Minibinder design against a YokE-like PH domain-containing protein

The target, a protein from Spirochaetota, possibly shown as a single domain: MMVGIARGDKVAESRQGVREIKQRMQELYVYDLYGFRTETKALASVLYPYETINCFATGIHKGKRRMLVVTYYRIIIISTAFGSPADIVSINREKIQNPTYTKRFFTSSISFEADGTKYEFAMVSRRVLEMFIWALEQTLPIRN

The starting design, an 81-residue helical minibinder: MSEEIKELMEELRKLMNRLLALIFHLKPNSPKTLRKARELIKRIKKIMKKLKKMGGEAYEEDIREAKKMLKKIEKFLSSNE

Predicted starting complex, target first:
Amino acid sequence: MMVGIARGDKVAESRQGVREIKQRMQELYVYDLYGFRTETKALASVLYPYETINCFATGIHKGKRRMLVVTYYRIIIISTAFGSPADIVSINREKIQNPTYTKRFFTSSISFEADGTKYEFAMVSRRVLEMFIWALEQTLPIRN
Amino acid sequence: MSEEIKELMEELRKLMNRLLALIFHLKPNSPKTLRKARELIKRIKKIMKKLKKMGGEAYEEDIREAKKMLKKIEKFLSSNE
């Protein structure tokens, strides 16, 4: 269903998309990702109009701190390095296999597989584990 | 004694959470953040050493987890100096 897409005049690449993302963070009880400002700008530049974000998570993957975002359509993984463009990985939700998490006394991890690649994020907040699974359990988008 | 171990484990959890908040939710590359992170790491290591001396097998796996996390965090902090 593509109802309303033609009426959206907000492009994901504008700075005003950052304000919408910050508002969504508040709606999802994610406060103050201050250390991920560059990643948030990069996210705004790649979101589709009407792309609903259902989870924000942060963690360490392959030695880098990364922001992981689950939308209705996909997982977006963003990291930045000084002096370089943001590294953005986009994975359609239908390709996600074996999503799981492990609770530990101090912190938690999440993992999943896609296209033969294993993704494991360490030092993930316990608070977001169920939201991560919930976001991946939503009905997949109908493709037209 | 068992209560002392429990209190030290909870203090360890509090310090680890504070350390992670510094790394993920604040400006991780600032000199102030790095200084605070290193101070927290020192306190965490002191508590872990004390817990190891007290010999609680019930928490041995958790202490091992904390050591692994600290190594990853220290490696991350070194690459950002």

The site on the target combined strand residues T58, G59, I60 and R65 with loop residues D32, G35, F36, G63, R104 to T107, and M123. The binder faced it with helices 1 and 3. At the start, binder M9, L12, R13, M16, D62, A66 and M69 surrounded target F105 and F106, while binder F24 lay across the strands. Every structure and binding outcome here was computed, and none was measured. Each variant was made from, and compared with, the best design so far, called the incumbent.

1. Bottom line on A66->W with F76->W: poorer predicted binding. In helix 3, A66 had sat against target F106 and F76 against target R65. The variant could not be placed reliably on the target, so its contacts were unknown. Tryptophan may have been too bulky, particularly in a space that had held alanine, but the two replacements were not tested apart. The starting design remained the incumbent.

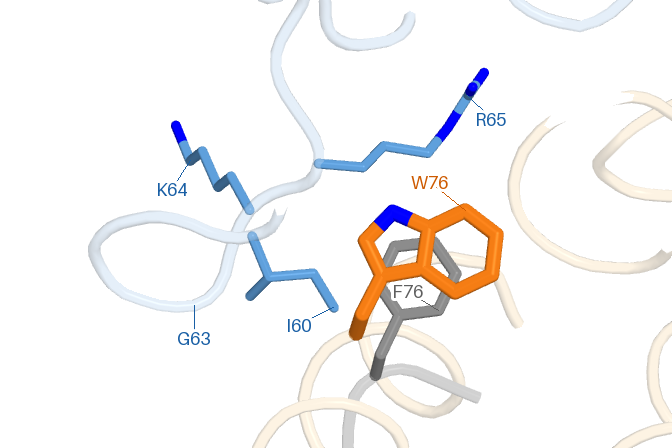
Binder F76->W near target I60, G63, K64 and R65, with the old side chain in gray, the new one in orange and target residues in blue. In every panel, a dashed line is a polar contact in that particular model; a bond that most other predictions lack is treated as absent in the text.

2. For E10->Q with E65->I, the prediction was a regression from the incumbent. E10 in helix 1 had only grazed target F105, whereas E65 in helix 3 had rested against target R104. Again no dependable complex emerged. Isoleucine can neither complement a nearby positive charge nor form side-chain hydrogen bonds, which made position 65 the likelier cause. Neither replacement was kept.

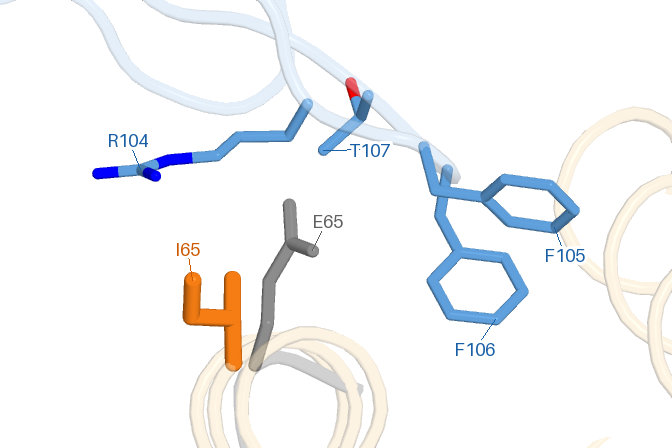
Binder E65->I beside target R104, F105, F106 and T107.

3. On this prediction, D62->T with K75->E would make binding much stronger. Both lay in helix 3. D62 had touched target F105 alone, while T62 reached F106 too, and a neutral side chain with a methyl group plausibly suited those rings better than a carboxylate. Position 75 made no lasting target contact in either form. Binder E65 gained hydrogen bonds to the backbone of target F105 and F106 and contact with the latter, although binder R13 lost touch with F106 and binder E61 lost its salt bridge to target R104. The pair entered the incumbent together.

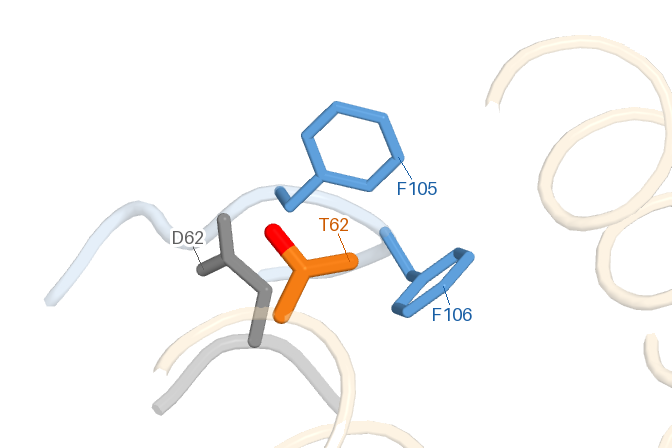
Binder D62->T beside target F105 and F106.

4. The expected outcome of H25->R with K72->T was a gain in binding. H25 in helix 1 had formed a backbone-to-backbone hydrogen bond with target G35, but R25 only brushed G35 and target R65. In helix 3, T72 kept the contact K72 had made with target M123. These contacts did not explain the gain. Both replacements were carried forward.

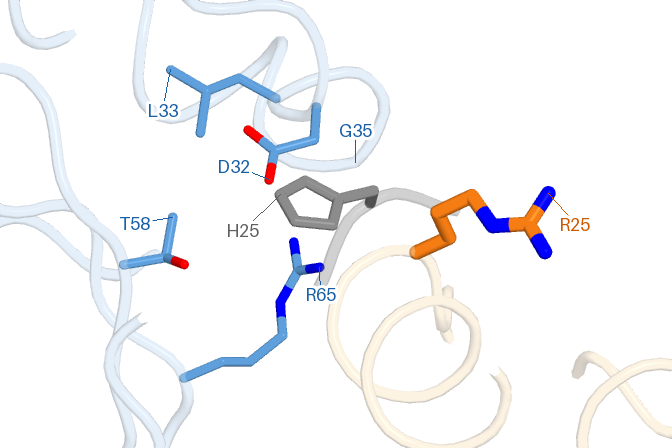
Binder H25->R near target D32, L33, G35, T58 and R65.

5. For I23->T with A66->K, the modelled binding outlook was strongly negative. I23 in helix 1 had been marginally in touch with target R65, and A66 had adjoined target F106. The variant had no trustworthy placement. Lysine would have brought a long, charged side chain against an aromatic ring. Together with variant 1, this suggested little room at position 66, though neither variant isolated it. The incumbent stood.

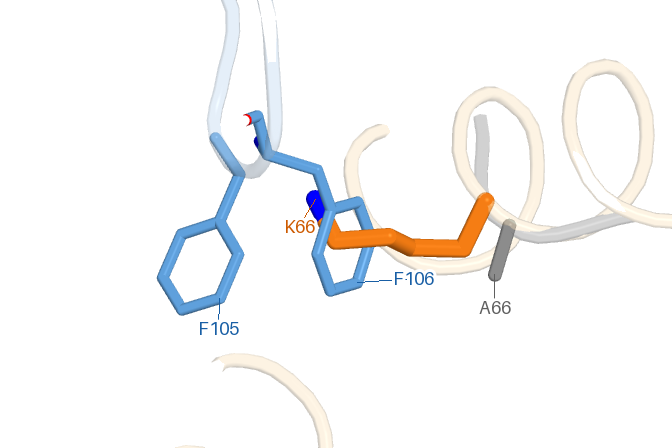
Binder A66->K near target F105 and F106, with the variant laid onto the earlier design's pose.

6. Bottom line on R25->L with E65->D: far poorer predicted binding. Where R25 had made only glancing contacts, L25 lay against target D32 and hydrogen-bonded through its backbone to target G35. The shorter D65 kept the hydrogen bonds of E65 to the backbone of target F105, F106 and T107. It added contact and another hydrogen bond with T107, but no longer lay against R104 or F105. That lost packing, or a leucine beside an acidic residue, may have been costly, though the contacts hardly accounted for so large a drop. Both were discarded.

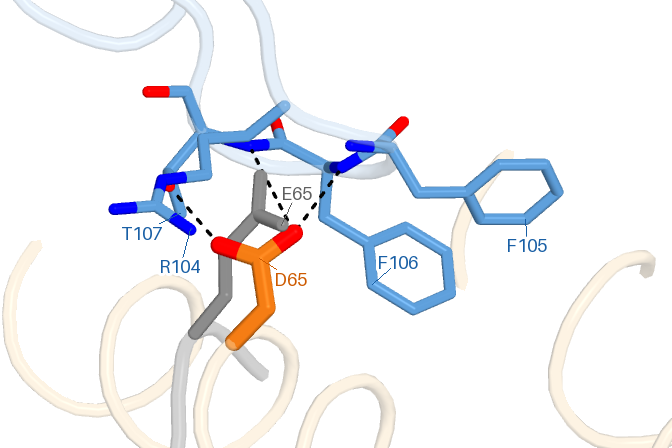
Binder E65->D beside target R104, F105, F106 and T107.

7. For R13->Q with R25->E, the prediction was essentially no change from the incumbent. In helix 1, Q13 stayed against target F105, giving up the arginine's hydrogen bond to that residue's backbone but also removing a positive charge near target R126. Those effects may have cancelled. E25 skimmed target G35 and R65 just as R25 had, so its charge seemed to matter little here. Neither was adopted.

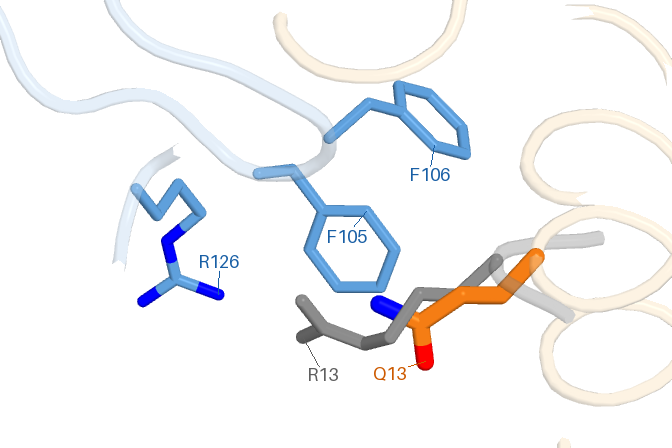
Binder R13->Q near target F105, F106 and R126.

8. On this prediction, R13->A with T72->Y would make binding weaker. Alanine also removed the like charge near target R126, but it lost the hydrogen bond and scarcely reached target F105 and F106. Y72 touched target M123, as T72 had. Position 13 may have needed a side chain long enough to cover the rings, although the bulk of tyrosine could also have contributed. The incumbent was unchanged.

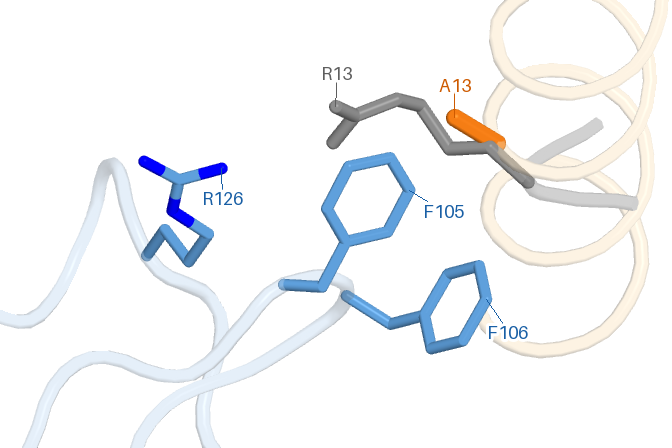
Binder R13->A near target F105, F106 and R126.

9. The expected outcome of L20->E with E65->R was a large loss of binding. L20 in helix 1 had rested on target M123, and E65 had hydrogen-bonded to the target backbone from F105 to T107. No credible complex was obtained. One replacement put a charge on a nonpolar contact, while the other swapped a hydrogen-bond acceptor for a positive donor near target R104. Either could have been enough, and both were dropped.

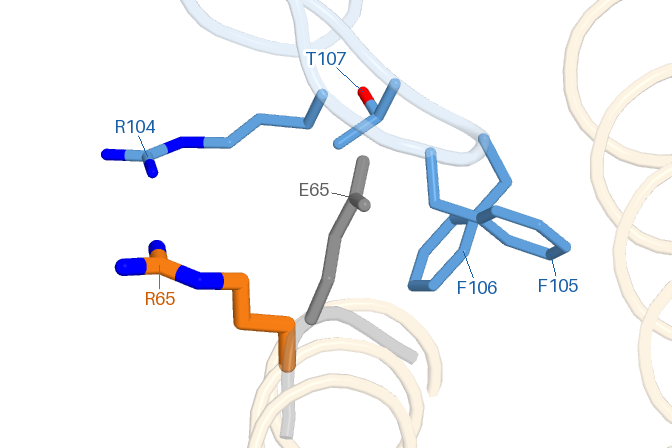
Binder E65->R near target R104, F105, F106 and T107.

10. For L12->I with M69->Y, the modelled binding outlook was negative. I12 in helix 1 preserved the leucine's contact with target F106. Y69 in helix 3 kept the methionine's contacts with target F106 and M123, and added both contact and a hydrogen bond with T107. The added contacts left the decline unexplained, though a rigid ring may have fitted poorly here. Neither was retained.

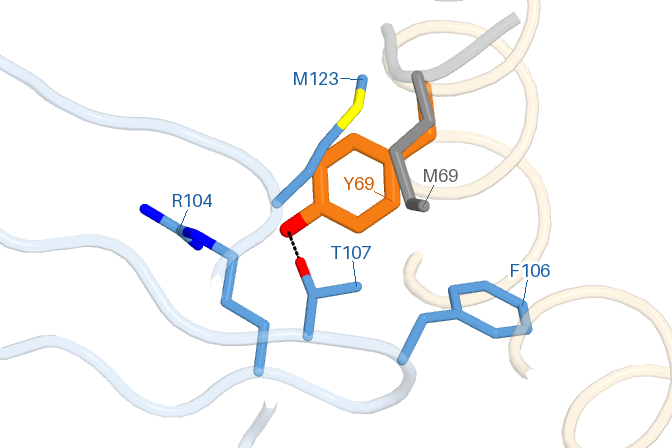
Binder M69->Y among target R104, F106, T107 and M123.

11. Bottom line on R13->I with M69->I: improved predicted binding. I13 gave up the hydrogen bond to target F105 but covered both F105 and F106, with no charge to repel target R126. I69 stayed on F106 and lost contact with target M123. Elsewhere, binder L20 met target T107 and the backbone of binder I23 hydrogen-bonded to target R65. Better nonpolar cover of the rings was a plausible reason, but the credit belonged to the pair, which joined the incumbent.

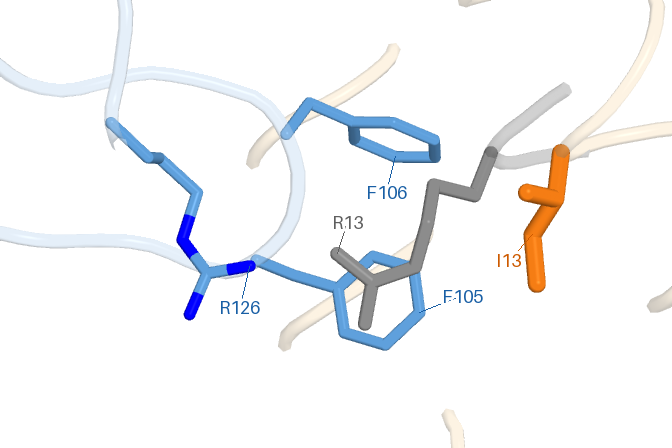
Binder R13->I near target F105, F106 and R126.

12. For L20->I with L26->F, the prediction was an improvement on the incumbent. L20 had been lying against target T107, whereas I20 lay against target M123, a more hydrophobic partner that may have suited it better. In the loop after helix 1, L26 had lightly touched target G35 and R65, and F26 lightly touched only R65, which offered no clear reason for a gain. Both were carried forward.

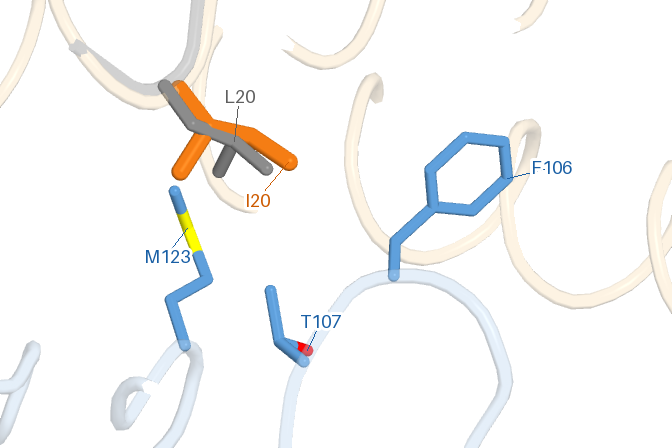
Binder L20->I near target F106, T107 and M123.

13. On this prediction, L12->F with A37->S would leave binding about the same. L12 by then had no consistent target contact, and the larger F12 reached target F106. Position 37 in helix 2 stayed off the interface. Binder R25 also picked up target Y34. The rings may already have been adequately covered, and the incumbent was kept.

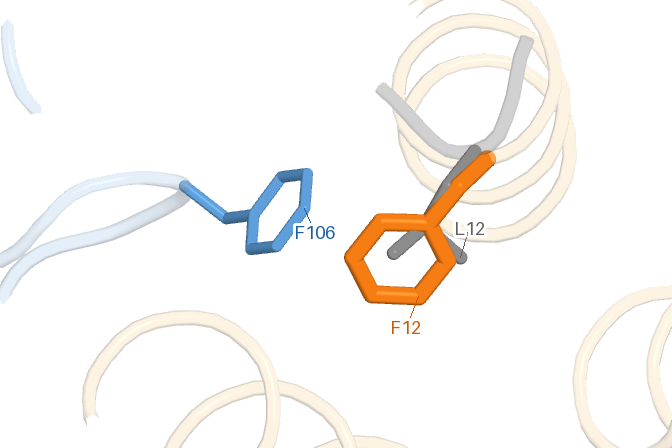
Binder L12->F beside target F106.

14. The expected outcome of E65->D with S79->I was no real change in binding. D65 kept the hydrogen bonds to the backbone of target F105 and F106 and its contact with R104 and F106, but lost the bond to T107 and the packing against F105. Near the end of helix 3, I79 rested on target G63, which serine had only grazed. Aspartate was therefore tolerable in this setting, hinting that R25->L had contributed to the loss in variant 6. However, the background differed and I79 may have compensated. Neither was kept.

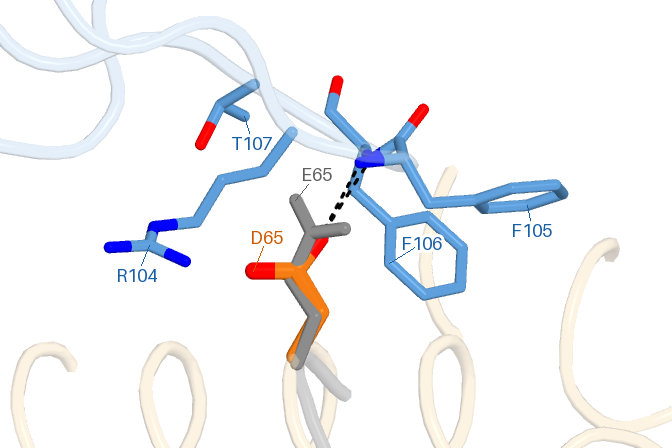
Binder E65->D beside target R104, F105, F106 and T107.

15. For I13->K with F24->Q, the modelled binding outlook was negative. K13 kept target F105 but lost F106 and restored a positive charge at that position. F24 in helix 1 had spanned target F36, T58, G59, I60 and M123. Q24 lost that whole patch, retaining only the backbone hydrogen bond to target R65. New contacts from binder L12, I23 and R25 to target F106, M123 and Y34, respectively, did not make up the difference. Losing the ring probably mattered most, though it was not tested alone. The incumbent stood.

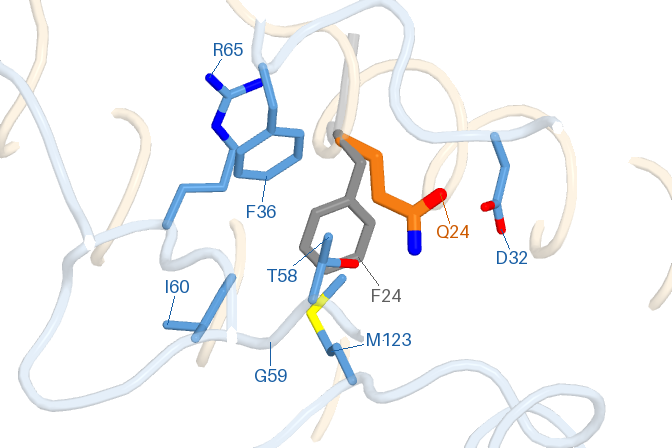
Binder F24->Q near target D32, F36, T58, G59, I60, R65 and M123.

16. Bottom line on I23->V with R25->K: predicted binding essentially unaffected. V23 lay against target R65 and hydrogen-bonded to it through the backbone, where I23 had made only slight contact. R25 had formed a salt bridge with target D32 in the incumbent, while K25 merely brushed target Y34, G35 and R65. The gain and loss may have balanced, or both may have been minor. Neither was adopted.

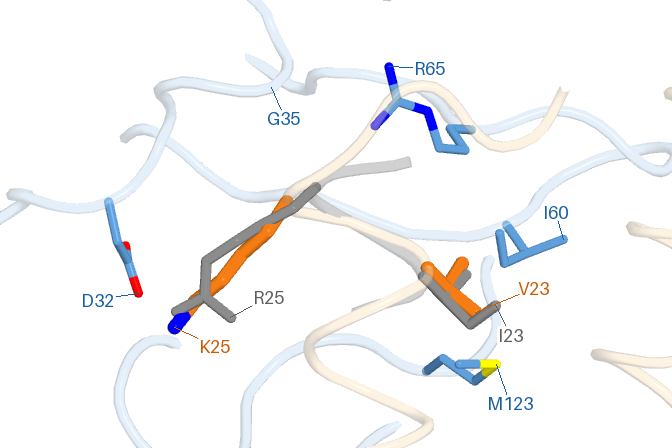
Binder I23->V and R25->K near target D32, G35, I60, R65 and M123.

The best design overall was variant 12, carrying R13->I, L20->I, H25->R, L26->F, D62->T, M69->I, K72->T and K75->E. It was predicted to bind far better than the start, with a confidently modelled interface.

Its sequence: MSEEIKELMEELIKLMNRLIALIFRFKPNSPKTLRKARELIKRIKKIMKKLKKMGGEAYEETIREAKKILKTIEEFLSSNE

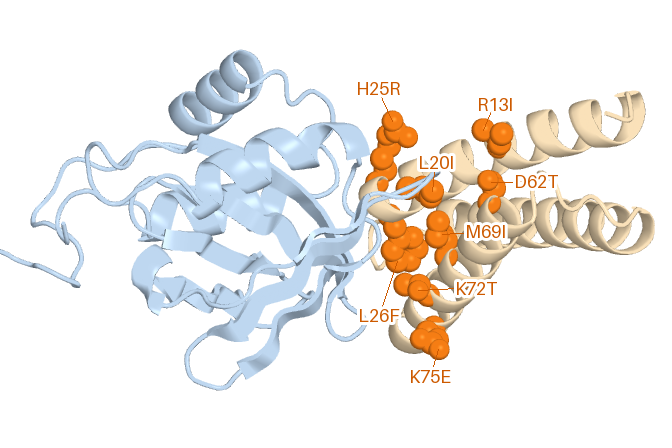
The whole final complex, with the target in pale blue, the binder in pale orange and side chains that differ from the start as orange spheres.

Replacements were always made in pairs, so preferences at single positions remained inferences. The predictions favored uncharged, largely nonpolar cover for target F105 and F106, supplied by binder I13, M16, T62 and I69. Beside these they favored an acidic side chain at binder position 65 to hydrogen-bond with the loop's backbone, with glutamate the more dependable choice. Target M123 was met by binder I20, I69, T72 and I73. Binder F24 provided a broad aromatic contact over target F36 and T58 to I60, and binder F76 lay against target R65. Binder R25 could pair with target D32, though that bridge appeared dispensable.

The predictions disfavored variants with bulky or charged residues at binder position 66, isoleucine or arginine at 65, glutamate at 20, glutamine at 24, leucine at 25, alanine or lysine at 13, or tyrosine at 69 or 72. Overall they favored well-fitting hydrophobic side chains around an acidic anchor, and extra contacts alone did not reliably improve predicted binding.